Student: The target is a DUF192 domain-containing protein from a Flavobacteriaceae bacterium: MMPLKNKILSFIVGLTALTSISCKQSGKTQLKPTKINRAFIHEGNLQLNSKGEQKSHEFFIEIADDDYQRATGLMDRQSMKDNQGMLFIFPTERPLNFYMKNTYIGLDLIFANDKAEIIHIHKYAKPLDLSSISSVFPAMYVFEVNAGLTDQLNIEIGDDFSFNYLDEK

The starting minibinder is: DEEEEALKKLLQGKIKDFKASAEILKRKGDEKYVPFIKEMEELIKKADENVGKNLEAAAEYIISLYALFYAYFFYLFGEFYPA

Computed backbone of the complex, before any changes:
């Protein structure tokens, strides 16, 4: 009996099944997939505060505050402006795990507690990287901006932000 | 030597960040994180004590912090979200 071989075979079968599912829609007319570029939707405003520089930085934001929006994130976007970002809002403060599945924009991920106080920053998340990005500590908010902006703006742990929805959600 | 100084600065930055995060978490007072905070502070202290003396040991304590975070998060919460 070779349980290690069975585990390896199960892993390989699982991987091939995933690839087979992803290929079932291919046809003769599609030699190269076309990237989908979903447009940015201005849903709110966010003020990101740098205590070190005693400055605030303004962003236009999309807000992911329901199950479907949080399950989508910035997937399939080709680019984002440096004054744009996405704010994830969770129902409770809890440790979170993210990944760059189907995400083509390099990002900084800013994790904040229920007071919008920054508790962890993951910098330079690589496009399409499936490795886990942990909040490290319990978070209720995740604010995503183009990779490198947290360094450029001198955003540090202990800084905070505020945000508002536009008149309509 | 130049590489050693760069590593020292990187580790000092991570130690500073972890100290700030630990203080934020402690102020929240959530009982379920008390054992985690205690282990975290111990590792931060050891990293800080070594970063000026034994850079390899300081790096190992920082790696142990990431291992602690990984084990704790998988135990409590297994949900993954696309960025």
């Amino acid at each position: 009996m070779m349980p290690l071989k069975n585990k390896i075979l199960s892993f390989i079968v699982g991987l091939t099944a995933l690839t087979s599912i992803s290929c079932k829609q291919s046809g003769k007319t599609q030699l190269k997939p076309t990237k989908i570029n979903r447009a940015f939707i201005h849903e709110g405003n966010l003020q990101l505060n740098s205590k070190g520089e005693q400055k605030s930085h303004e962003f236009f934001i999309e807000i992911a505050d329901d199950d479907y929006q949080r399950a989508t994130g910035l997937m399939d976007r080709q680019s984002m402006k440096d004054n744009q970002g996405m704010l994830f809002i969770f129902p409770t403060e809890r440790p979170l795990n993210f990944y760059m599945k189907n995400t083509y924009i390099g990002l900084d991920l800013i994790f904040a507690n229920d007071k919008a106080e920054i508790i962890h920053i993951h910098k330079y998340a690589k496009p399409l990287d499936l490795s886990s990005i942990s909040s490290v500590f319990p978070a209720m908010y995740v604010f995503e901006v183009n990779a490198g902006l947290t360094d450029q703006l001198n955003i540090e742990i202990g800084d905070d932000f505020s945000f508002n929805y536009l008149d309509e959600k | 030597d130049e590489e050693e100084e760069a590593l020292k600065k990187l580790l000092q930055g991570k130690i500073k960040d972890f100290k700030a995060s630990a203080e934020i978490l402690k102020r929240k007072g959530d009982e379920k994180y008390v054992p985690f905070i205690k282990e975290m502070e111990e590792l931060i202290k050891k990293a800080d004590e070594n970063v000026g003396k034994n850079l390899e040991a300081a790096a190992e304590y920082i790696i142990s912090l990431y291992a602690l975070f990984y084990a704790y998060f998988f135990y409590l919460f297994g949900e993954f979200y696309p960025a």

Where is the site?

Tutor: It lies mainly on the target's strands and loops, though the starting binder has no reliable pose. Every structure and outcome here is computed, not measured.

Student: Binder Y70, in helix 3, has no known partner yet. Would Y70→F hurt binding?

Tutor: No, likely no real effect. The phenylalanine makes no lasting contact, and the start remains the working design.

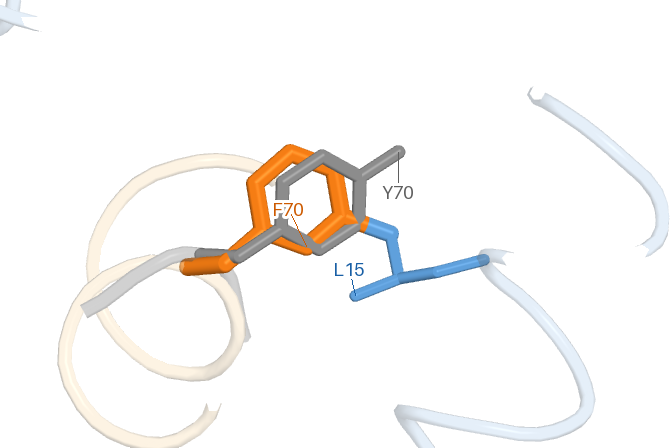
Y70→F near target L15, with the old side chain gray, the new orange and the target blue. Throughout, dashed lines are the polar contacts of just the one model drawn; the text goes by what most predictions agree on, which may be fewer bonds.

Student: Does D17→N, in helix 1 and equally unplaced, strengthen binding?

Tutor: No, predicted binding gets weaker. A negative charge goes, but without a trustworthy pose the cause is unclear.

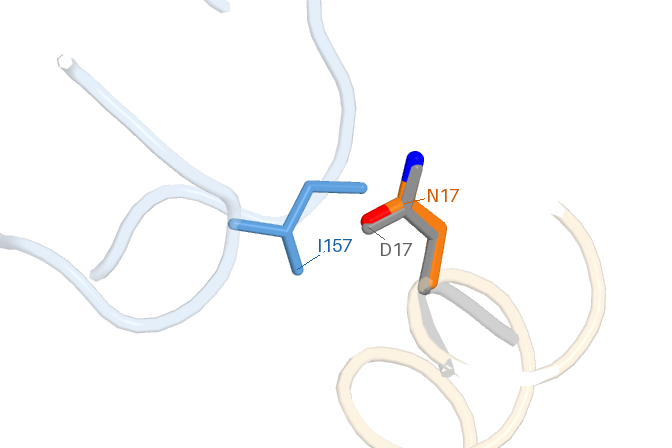
D17→N near target I157.

Student: Would S21→A + Y81→R, in helix 1 and the C-terminal strand, mature affinity? Neither has established contacts.

Tutor: No, computed affinity erodes. The pose stays uncertain, and either edit could be responsible.

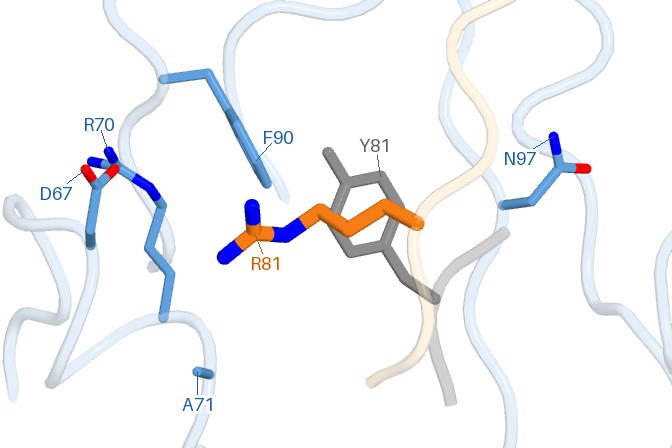
Y81→R near target R70, F90 and N97.

Student: Does F80→S, at a loop residue with no assigned partner, reduce binding?

Tutor: No, predicted binding holds. The serine rests against target Y99 without apparent benefit, so it isn't kept.

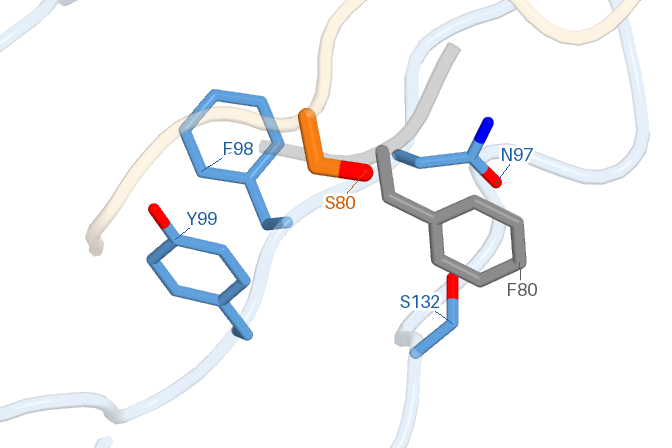
F80→S near target N97, F98 and Y99.

Student: Helix 1's K28 has no defined contacts either. Where does K28→D stand?

Tutor: Level with the working design, as modelled. With the binder still unplaced, this charge reversal says little.

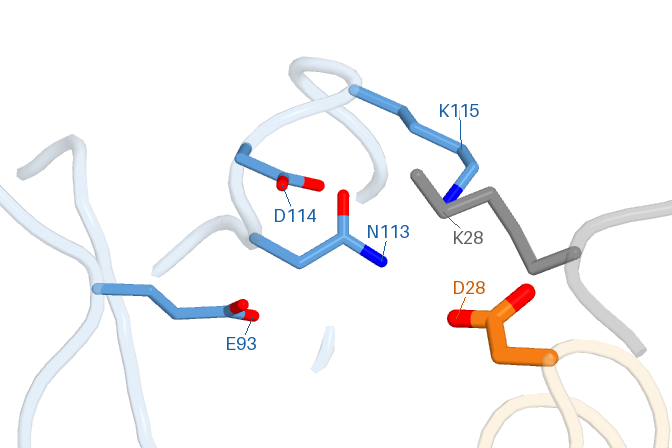
K28→D near target E93 and D114.

Student: Say whether F69→A, at another unplaced helix 3 residue, hurts or helps.

Tutor: It's predicted to help, and becomes the working design. The alanine just grazes target V136, so perhaps the bulky ring kept the helix from settling.

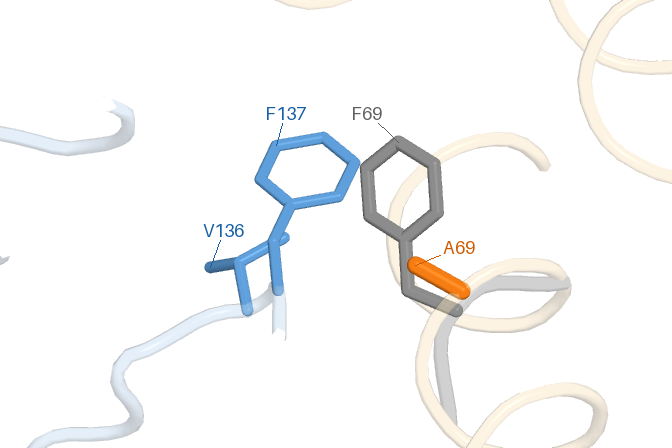
F69→A near target V136 and F137.

Student: D17 now lies against target I157. Would D17→V hurt?

Tutor: Yes, it's predicted to hurt badly, and the pose becomes unreliable. Valine looks suited to an isoleucine neighbor, but asparagine also fared poorly, so the acidic group may matter in ways the contacts don't show.

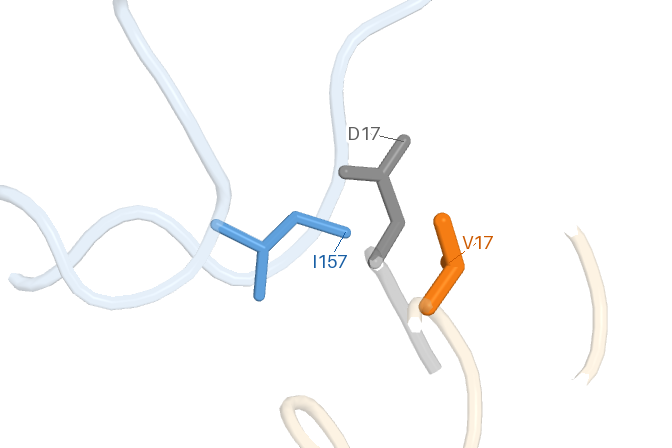
D17→V near target I157.

Student: S21 hydrogen-bonds to the backbone of target I119 and touches target F137. Does S21→H strengthen binding?

Tutor: No, modelled binding gets far weaker, with no dependable pose. The ring is probably too large where a small hydroxyl reaches the backbone.

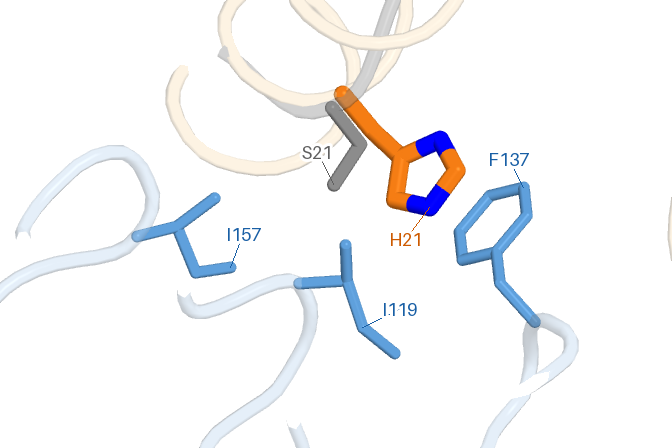
S21→H near target I119, F137 and I157.

Student: The terminal A83 only brushes target Y99. Would A83→F mature affinity?

Tutor: Yes, predicted affinity rises greatly, and this becomes the working design. The ring meets target F90 and F98, plausibly burying hydrophobic surface that alanine cannot reach. The pose also shifts: binder L7, A59 and F77 gain target K5, I8 and R94 respectively, while binder F80 leaves target S22.

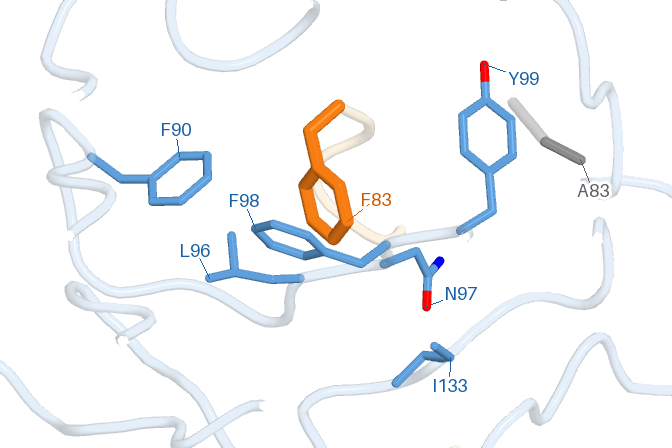
A83→F near target F90, L96 and F98.

Student: Helix 1's Q12 has no steady partner, and S21 retains its contacts. Does Q12→E + S21→A reduce binding?

Tutor: Yes, sharply, in the prediction. E12 finds no partner, and A21 still touches target F137 but loses the hydrogen bond. The binder shifts, losing contacts with target L4 and I8. The missing hydroxyl is my suspect, though the paired edit prevents certainty.

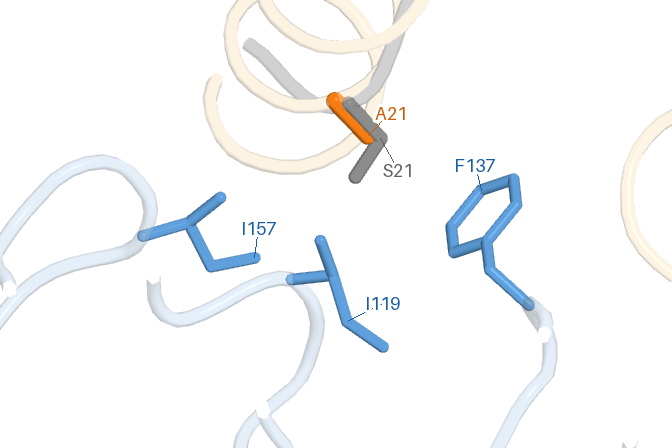
S21→A near target I119 and F137.

Student: Helix 3's F74 has no steady contact, while F80 lies on target P95 and N97. Where does F74→M + F80→S stand?

Tutor: Level with the working design in predicted binding, so it isn't kept. Neither new residue holds the target, and the pose shifts, parting binder I63 from target L15 and binder F83 from target F90. The contacts don't explain this tolerance.

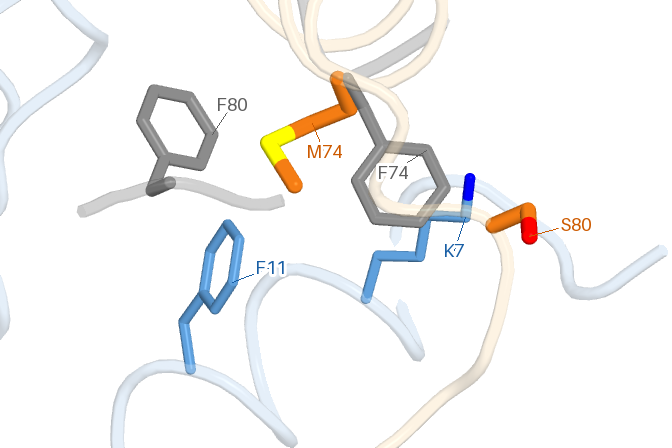
F74→M + F80→S, with target K7 and F11.

Student: Say whether F80→H, replacing that same ring on target P95 and N97, hurts or helps.

Tutor: It's predicted to hurt. Histidine keeps neither contact, and the shifted binder loses packing on target K5, L15 and R94. Since serine was tolerated, histidine's disturbance of the pose may matter more than losing phenylalanine.

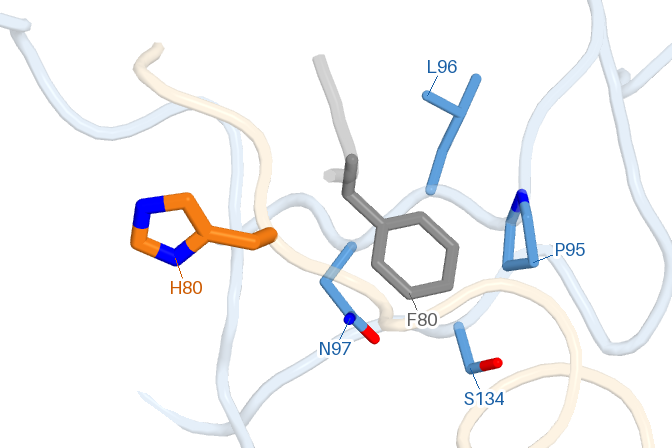
F80→H near target P95 and N97.

Student: Helix 1's K16 forms a salt bridge with target E156. Would K16→F hurt?

Tutor: No, likely no real effect, and lysine stays. Phenylalanine only skims target E156, suggesting the bridge adds little, as is common for exposed charge pairs.

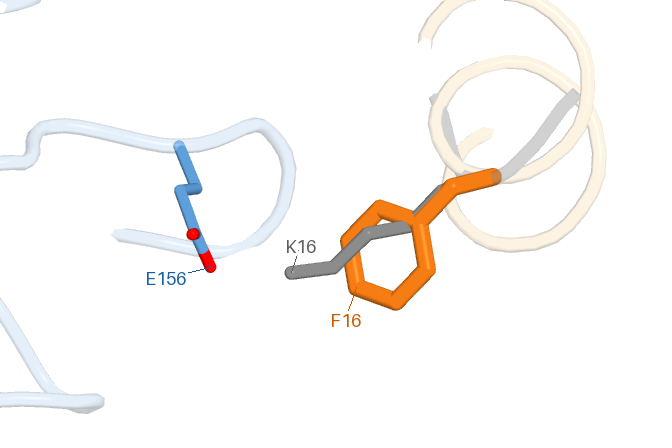
K16→F near target E156.

Student: Neither E2, at the start of helix 1, nor F74 steadily touches the target. Does E2→P + F74→T strengthen binding?

Tutor: Yes, predicted binding strengthens, and both enter the working design. Neither gains a partner, and binder I63 loses target L15, so contacts don't explain it. Proline can suit a helix's first turn, but neither edit can be credited alone.

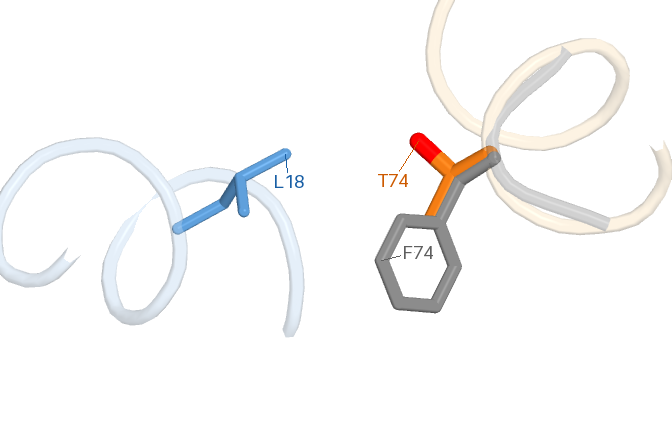
F74→T near target L18.

Student: Y70 now rests on target L18. Would Y70→F mature affinity here?

Tutor: No, computed affinity stays flat, and tyrosine remains. The contact disappears, so it and the hydroxyl both seem dispensable.

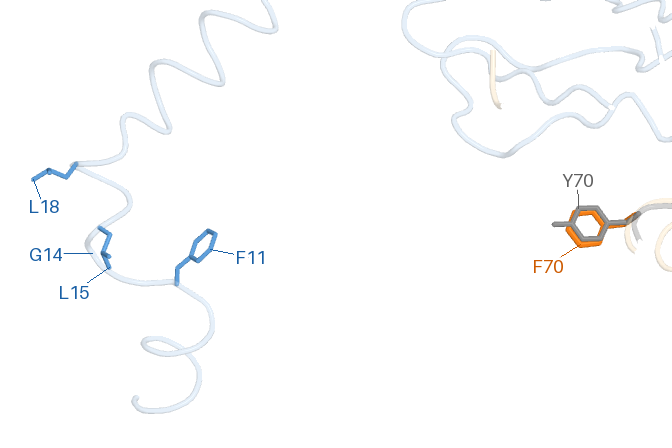
Y70→F near target L15 and L18.

Student: Helix 1's L7 currently has no steady partner. Does L7→F reduce binding?

Tutor: No, predicted binding holds, and leucine stays. The ring reaches target L4, I8 and F11, and other binder residues gain target L4 and F11, while binder Y70 loses target L18. Extra packing on the target's N-terminal stretch apparently earns little.

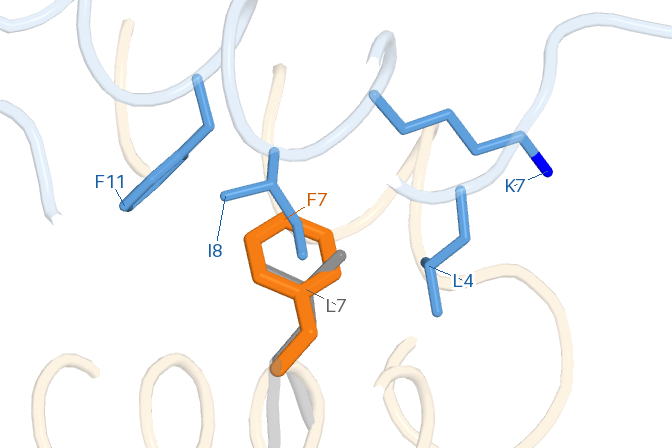
L7→F near target L4, I8 and F11.

Student: Which design is best overall?

Tutor: The one carrying E2→P + F69→A + F74→T + A83→F, with a confident modelled interface and far better predicted binding than the start: DPEEEALKKLLQGKIKDFKASAEILKRKGDEKYVPFIKEMEELIKKADENVGKNLEAAAEYIISLYALAYAYFTYLFGEFYPF

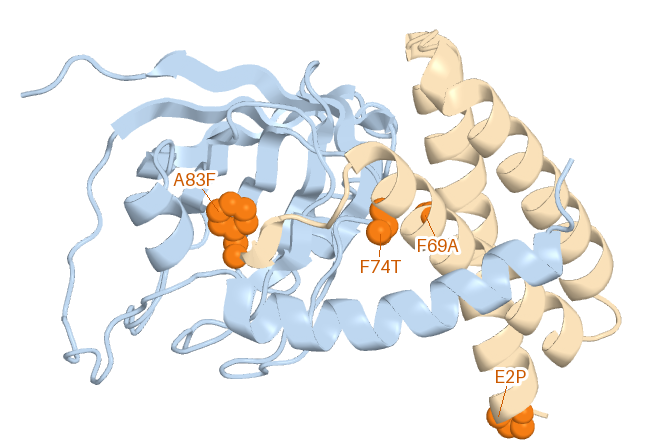
The final complex, with the target pale blue, the binder pale orange and side chains changed from the start as orange spheres.

Student: What does this target want from a binder?

Tutor: The predictions favor an aromatic ring at binder position 83, against target R70, F90, L96 and F98, on a strand whose residues 81 and 83 pair with the backbone of target P95, N97 and Y99. They favor small alanine at binder 69 beside target V136, serine at 21 bonding to target I119, and aspartate at 17 beside target I157.

Binder F18, L25, F36, M40 and F73 surround target F137 with hydrophobic side chains, although no edit probes them. Binder R27 pairs with target E117, and binder K28 with target E93 and D114, but those bridges go untested in a settled pose.

The predictions discourage valine or asparagine at binder 17, histidine at 21 or 80, and probably alanine at 21. Added contacts with the target's N-terminal stretch promise little on their own.